# Designing a minibinder for the N-terminal stretch of a HEPN domain protein

The surface this binder covered lay near the N-terminus of a HEPN domain-containing protein from Burkholderiaceae. It ran from a short helix through a loop into a strand, mixing hydrophobic and charged side chains. The binder had 67 residues in three helices. Nothing here was made or assayed, so all structures and effects on binding are computed predictions.

Target sequence: MAARKPVQLALDEPQVVRLERMQNKVMVQELLRAAVQKFQDTTVQGVSDPTKFEAAYDAILFAALAVFAAQGYRITAAHGHHRVALEGLVGSLGGSQLLLDELDGLLSIRNEKYTGFVTVRAPDMRLALDHARRILDDTSHWLQEHYPGMLKT

Starting binder: METLKELEEEAEELIKELVAELKAGKVDDAFREKLYRLQEVLSEMQEDYGADVSSFYRLIKKKAANN

Backbone model:
């Protein structure tokens, strides 16, 4: 089953994905700016692998929120909202099931990090960085193609 | 003020219409208004009546899977 788009998720998961009456250009730009800033934080010298992982993961999440917001949807704080955000991002970008599975893997590592059961290893950090870079590029291109007005200052 | 039964019936009808329209690729302003209304109805059922709306989530997934 292909990753669902925000419109399908708003129907399937109405407690998590809310349709807003109006698109919010400022919100889209702030989320995208936050995503870029988080990715830039991963390049700071002396930052530990777990910290780079967390920043890369946050960049992916903020990109997902920006993609939802551009389409008029808001992600709530309901249980499981990270997974829903990642699915809707992949669905919007036209990504494969493999990409969704890999992002699910990053979410699992992130959740285990906060429970103290798993230390982030260098391969995990590198995978997160690679996905964050590609997703930011793909999200920027997607927004320019489908919602160019959202990117204008 | 709508009764719980009235809200349940409206939710079921909206779900049927939304699933069919989404499958047909008809995602226009009318679709979005129905989607917004469905989310309001489900929220009212939960907040005003304390109703369990999980059966409607299951109904949506069941209808979406039927092809």
């Amino acid at each position: 089953m292909a990753a669902r788009k925000p419109v399908q998720l708003a129907l399937d998961e109405p407690q998590v994905v809310r349709l807003e009456r109006m698109q919010n250009k400022v919100m889209v730009q702030e989320l995208l700016r936050a995503a870029v800033q988080k990715f830039q934080d991963t390049t700071v010298q002396g930052v530990s692998d777990p910290t780079k992982f967390e920043a890369a993961y946050d960049a992916i999440l903020f990109a997902a929120l920006a993609v939802f917001a551009a389409q008029g949807y808001r992600i709530t704080a309901a249980h499981g909202h990270h997974r829903v955000a990642l699915e809707g991002l992949v669905g919007s970008l036209g990504g494969s099931q493999l990409l969704l599975d890999e992002l699910d893997g990053l979410l699992s590592i992130r959740n285990e990090k906060y429970t103290g059961f798993v230390t982030v290893r260098a391969p995990d950090m590198r995978l997160a960085l690679d996905h964050a870079r590609r997703i930011l590029d793909d999200t920027s291109h997607w927004l320019q193609e489908h919602y160019p007005g959202m990117l204008k200052t | 003020m709508e009764t719980l039964k009235e809200l349940e019936e409206e939710a079921e009808e909206l779900i049927k219409e939304l699933v069919a329209e989404l499958k047909a690729g008809k995602v226009d302003d009318a679709f979005r208004e129905k989607l917004y209304r469905l989310q309001e109805v489900l929220s009212e059922m939960q907040e005003d009546y304390g109703a369990d709306v999980s059966s409607f989530y299951r109904l949506i997934k069941k209808k979406a899977a039927n092809n």

In the starting model, binder L18, L22, F31 and I60 lay against V7, Q8 and L11 of the target helix. Binder helix 2 ran along the target strand (V17 to L19) and reached R21 beyond it, while binder Y57 met the target loop at P14 and Q15. Substitutions always refer to the binder, and each trial was built on the best design so far.

## The target helix and strand

Trial 1 was A64L, in helix 3, where the alanine had no consistent contact with the target. For this variant, predicted binding was essentially unchanged. The leucine rested against target D12, while binder Q39 gained packing on target L19 and lost its hydrogen bond to the V17 backbone. A hydrocarbon probably had little to offer an aspartate, and A64 stayed.

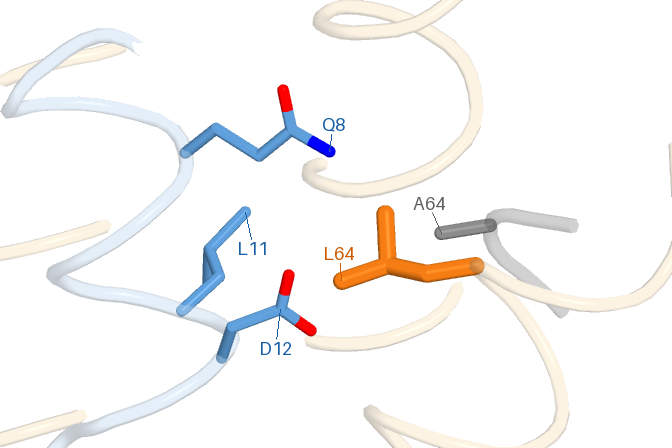
A64L beside target Q8, L11 and D12, with the old side chain in gray, the new one in orange and target residues in blue. The close-ups each come from a single predicted structure, whose polar contacts are dashed; a bond that most other predictions lack is treated as absent in the text.

Trial 2 combined V27I/E33Y/Q39S. Loop residue V27 had grazed target V7, and E33 in helix 2 had formed a salt bridge with target R21. Q39, in the same helix, had packed on target R18 and hydrogen-bonded to the backbone of A10, V17 and L19. Predicted binding after these substitutions was weaker, and they were dropped. The model could not place the binder reliably. Tyrosine lacks glutamate's charge and serine lacks glutamine's reach, but the cost could not be assigned to any one change.

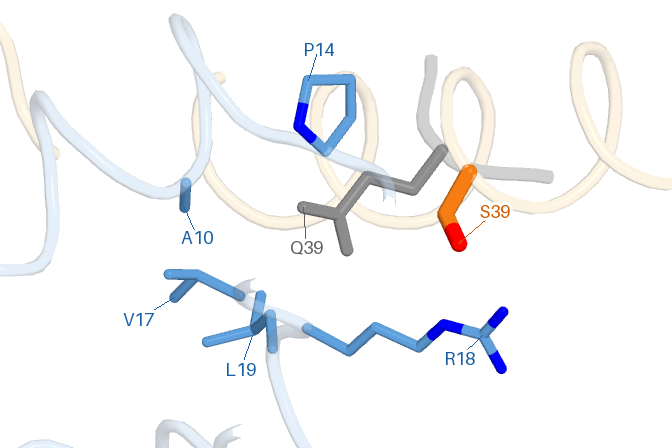
Q39S with target A10, P14, V17, R18 and L19.

Trial 3 was K61R, in helix 3, where the lysine had only brushed target D12 and E13. Next to the best design so far, this variant was predicted to bind far better, and it was carried forward. The arginine packed against target D12, formed a salt bridge with it and hydrogen-bonded to the L11 backbone.

The rest of the interface shifted too. Binder Y57 gave up packing on target Q15 and gained both packing and a backbone hydrogen bond at L11, while binder L35 left target A10 and L11. Arginine's broad guanidinium group suits carboxylates and carbonyls, though the gain may have come from the overall reseating more than from any single bond.

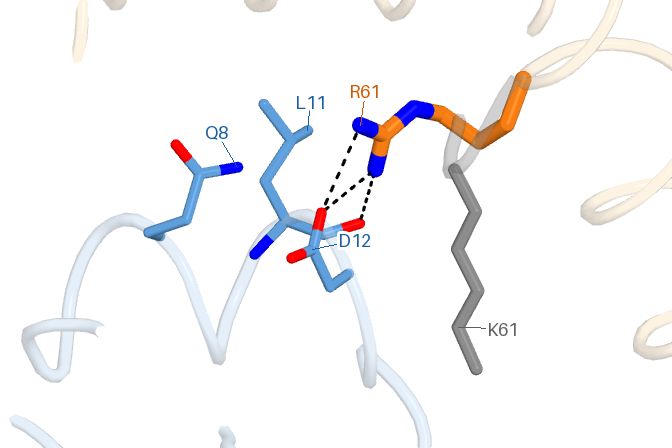
K61R near target Q8, L11 and D12, with the old binder laid onto the new pose.

## The target loop and the helix before it

Trial 4 was Q46N, in helix 2, where the glutamine had hydrogen-bonded to target Q15. As a variant of the best design so far, it was a weaker binder in the prediction, so Q46 stayed. The asparagine made no lasting contact. It carries the same amide on a side chain one carbon shorter, and probably could not span the gap.

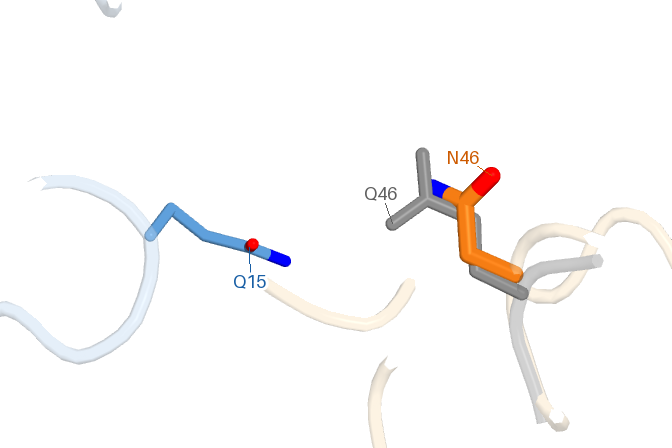
Q46N and target Q15.

Trial 5 was K63V, at a helix 3 position with no regular target contact. For this variant, modelled binding deteriorated, and the lysine was kept. Valine did not engage the target either, but binder Y57 and R61 lost their hydrogen bonds to the target L11 backbone, and Y57 stopped packing there. Contacts from the starting pose returned: binder L35 and Q39 with target A10, and Y57 with Q15. Beta-branched valine is a poorer helix former than lysine, so it may have disturbed how helix 3 sat.

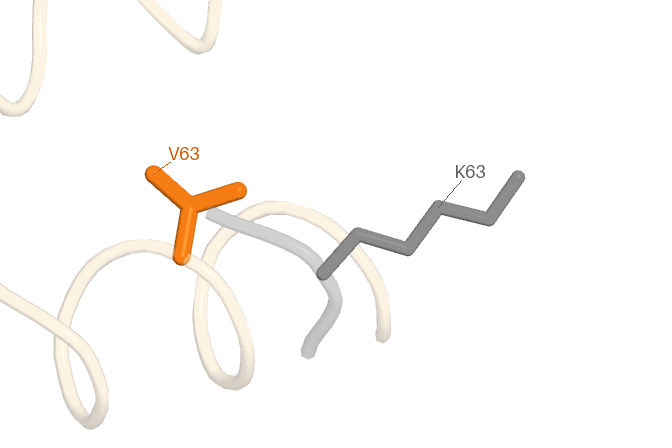
K63V, with the old binder laid onto the new pose and no target residue close enough to draw.

Trial 6 was L22K, in helix 1, where the leucine had packed against target V7, Q8 and L11. Binding after this substitution was predicted to be far weaker, and it was discarded. No dependable pose emerged. The likely reason was that a charged group had been forced into a largely hydrophobic contact.

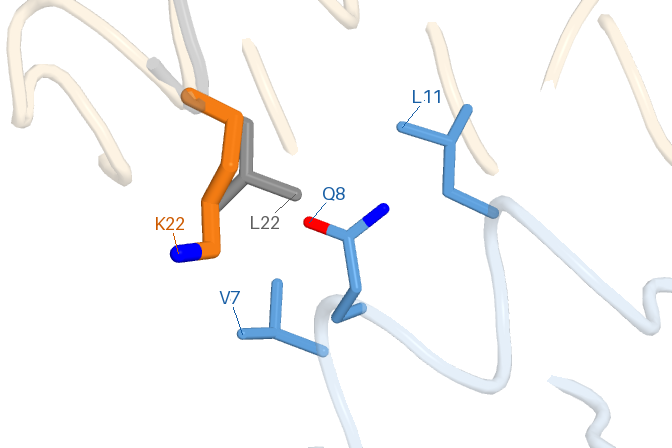
L22K facing target V7, Q8 and L11.

## Around target L19, D12 and R18

Trial 7 was R32S, in helix 2, where the arginine had lain against target L19. Next to the best design so far, the variant was expected to bind about equally well, and R32 remained. Serine only skimmed that leucine, which suggested that the arginine's packing had contributed little.

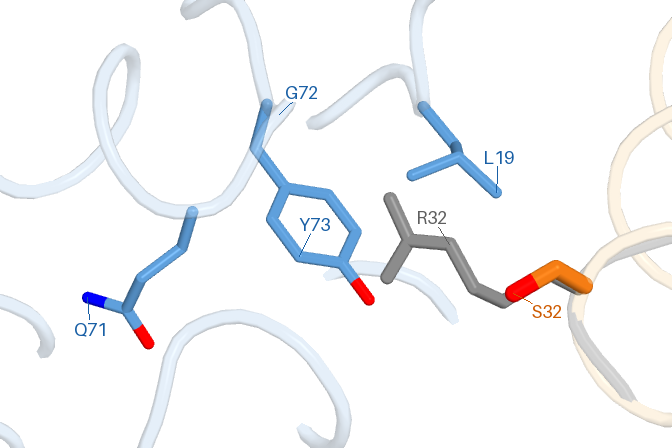
R32S near target L19, Q71, G72 and Y73.

Trial 8 was R61L, replacing the arginine that had engaged target D12 and the L11 backbone. This variant was predicted to be about as effective a binder as the best design so far, which kept its arginine. Leucine made only glancing contact with target L11 and D12, while binder V27 gained packing on target V7.

This changed the reading of trial 3. Leucine can form neither the salt bridge nor the side-chain hydrogen bond, so neither appeared essential. Lysine may simply have suited this position poorly, and the contacts did not explain why two such different replacements performed alike.

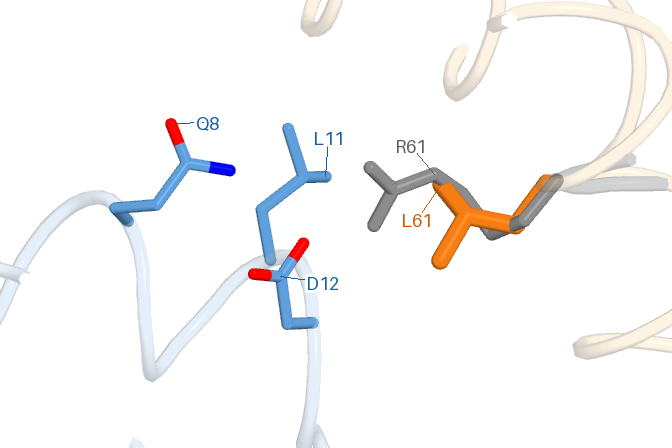
R61L beside target Q8, L11 and D12.

Trial 9 was S43D, in helix 2. The serine had hydrogen-bonded to target R18 at the start, but had no persistent contact by this stage. For this variant, predicted binding improved, and it became the best design so far. The aspartate formed a salt bridge with target R18, and farther away binder V19 and V27 settled against target L11 and V7, respectively. Pairing a carboxylate with the arginine was the most plausible source of the gain.

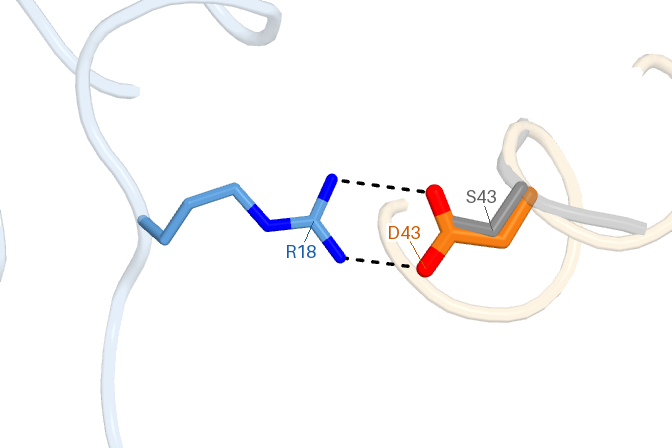
S43D and target R18.

Trial 10 was N66A, near the end of helix 3, where the asparagine had no sustained target contact. Computed binding after the substitution was about the same, and it was not adopted. Alanine also stayed clear of the target, as would be expected for a position outside the interface.

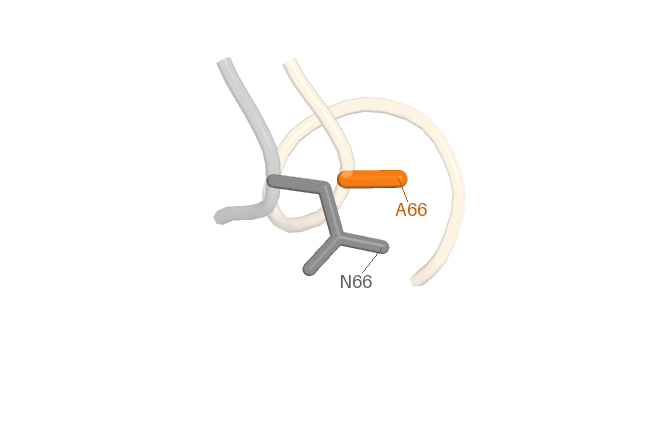
N66A, with no target residue close enough to draw.

Trial 11 was D43L, replacing the aspartate paired with target R18. Next to the best design so far, this variant bound far worse in the model, so D43 stayed. Leucine found no stable contact. Its size probably could not compensate for the missing charge, and it may have left a greasy group exposed beside the arginine.

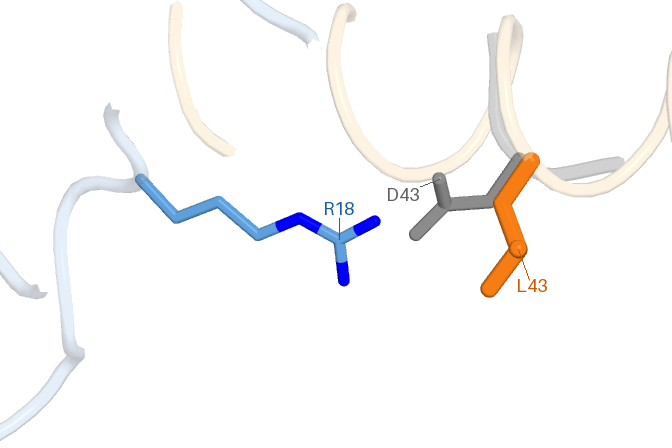
D43L and target R18.

## Packing on target L11 and L19

Trial 12 combined L35S/D43Y/V53N. In helix 2, L35 had packed on target L19 and D43 had paired with target R18, while V53 in helix 3 had just reached target Q15. The variant was predicted to be a far weaker binder than the best design so far and was set aside.

S35 hardly reached target L19, Y43 held no contact, and binder V19 came off target L11, although N53 did pack on target Q15. Given trial 11, the lost salt bridge was a likely contributor, but the smaller, polar residue at 35 could also have mattered.

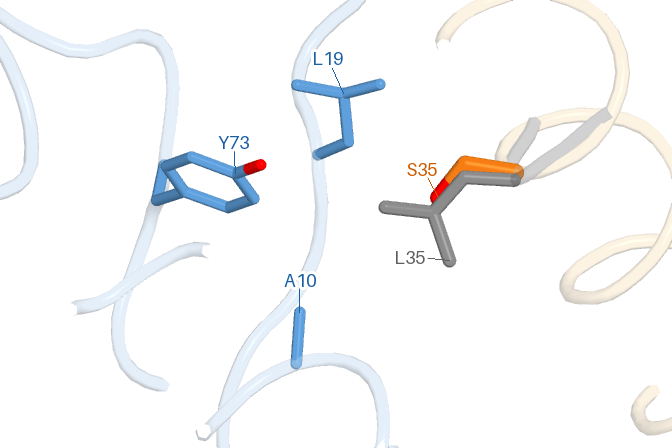
L35S with target A10, L19 and Y73.

Trial 13 combined V19L/Y36L/L42M. V19 in helix 1 had packed on target L11. In helix 2, Y36 had covered target L19, E20 and R21 and hydrogen-bonded to the backbone of the latter two, while L42 had touched target P14. For this variant, modelled binding improved, and all three substitutions were carried forward.

The new binder L19 still packed on target L11, L36 kept the tyrosine's packing without its hydrogen bonds, and M42 had no regular contact. Leucine at 19 may have filled the space better or favored the helix more than valine. However, the contacts showed no obvious gain, and no substitution was tested alone.

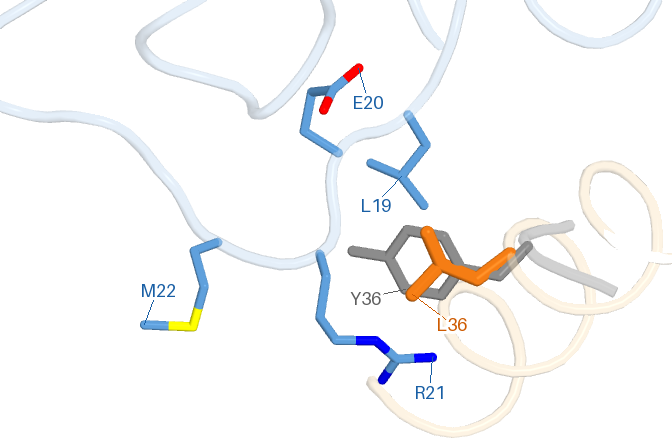
Y36L with target L19, E20, R21 and M22.

Trial 14 was Y57R, in helix 3, where the tyrosine had packed on target L11 and P14 and hydrogen-bonded to the L11 backbone. Predicted binding after this substitution was far weaker, and Y57 was retained. Arginine reproduced those contacts, yet binder L19 and L22 lost their packing on target L11, and binder L36 left target E20. The rigid aromatic ring had probably organized the surrounding packing in a way that a flexible, charged chain could not.

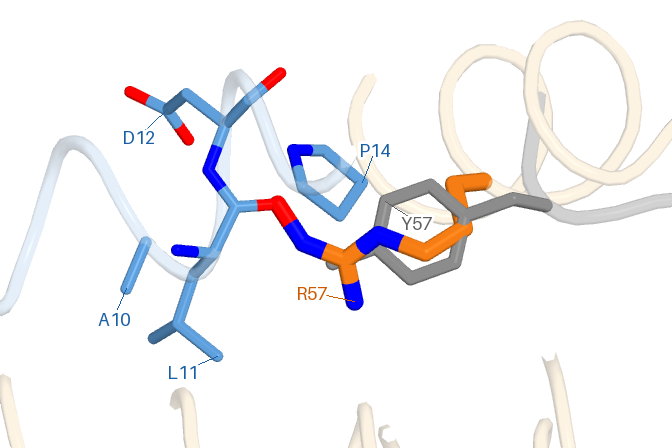
Y57R among target A10, L11, D12 and P14.

## Binder helix 1 and the strand-facing side of helix 2

Trial 15 combined L19A/L22I/Q39M. Binder L19 had packed on target L11, and L22 on target V7, Q8 and L11. Q39 had packed on target R18 and L19 and hydrogen-bonded to the latter's backbone. Next to the best design so far, the variant was expected to bind far worse, and it went no further.

A19 scarcely touched target L11, whereas I22 kept the same partners. M39 kept the packing but lost the hydrogen bond. Binder L36 also left target E20, and R61 lost its bond to the target L11 backbone. Thinner hydrophobic cover and the missing amide were both plausible causes.

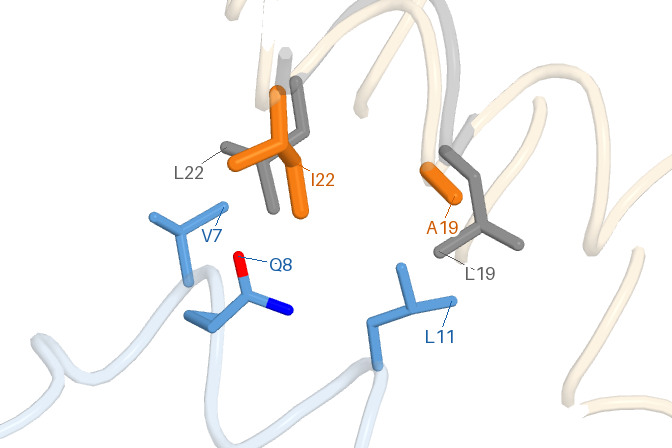
L22I and L19A facing target V7, Q8 and L11.

Trial 16 combined L18M/Q39L/E40D. L18 in helix 1 had packed on target L11, Q39 had held the target strand, and its neighbor E40 had no consistent contact. As a variant of the best design so far, this was a far weaker binder by prediction and was rejected. The model gave no trustworthy placement. Leucine at 39 lacked the amide for bonding to the strand, though the other changes could have contributed.

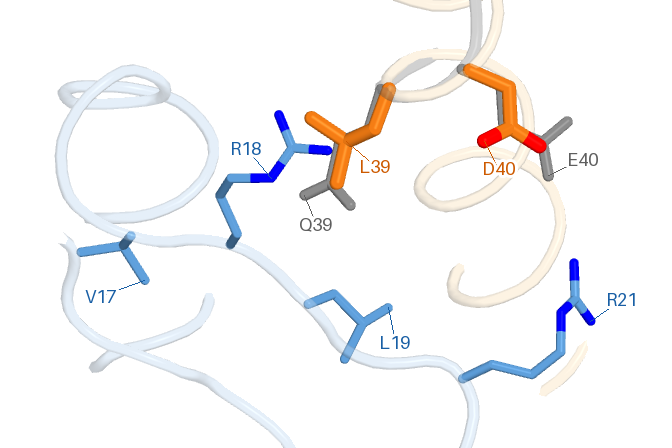
Q39L and E40D near target V17, R18, L19 and R21, with the variant laid onto the earlier design's pose.

Trial 17 combined L35A/L36M/Q39A, all in helix 2. Each original residue had packed on target L19, with L36 also reaching E20 and R21, and Q39 touching R18 and bonding to the strand backbone. For this variant, predicted binding deteriorated sharply, and it was not kept. The pose was too uncertain to read contacts from. The alanines probably stripped away much of the surface that cradled target L19, though their effects could not be separated from that of L36M.

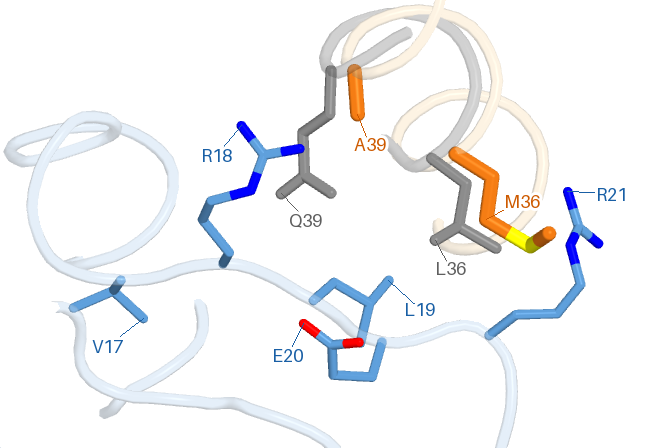
L36M and Q39A near target V17, R18, L19, E20 and R21, with the variant laid onto the earlier design's pose.

## What this target wants from a binder

The best design overall came from trial 13 and carried V19L/Y36L/L42M/S43D/K61R. It had a confidently modelled interface and was predicted to bind far better than the starting design.

Final binder: METLKELEEEAEELIKELLAELKAGKVDDAFREKLLRLQEVMDEMQEDYGADVSSFYRLIRKKAANN

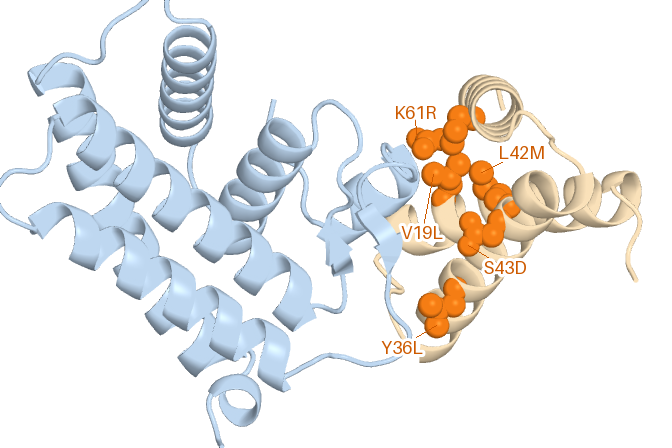
The whole final complex, with the target in pale blue, the binder in pale orange and side chains that differ from the start as orange spheres.

On the target helix, the predictions favored hydrophobic cover for V7 and L11, supplied by binder L18, L19, L22, V27 and F31. They also favored tyrosine over arginine at binder 57, against target L11 and P14. At binder 61, beside target D12, arginine did far better than lysine, but leucine did about as well, so a positive charge did not appear necessary.

Along the strand, the predictions favored aspartate at binder 43 opposite target R18. Binder L35 and L36 packed on target L19, Q39 bonded to its backbone, and E33 paired with target R21. Every variant that replaced Q39 fared worse, but each carried other substitutions, so the case for glutamine remained suggestive, as did those for E33 and L35.

The predictions argued against lysine at binder 22, losing the acid at 43, shortening Q46, and valine at 63, even though that position lay off the interface. The substitutions tried at binder 32, 64 and 66 made little predicted difference.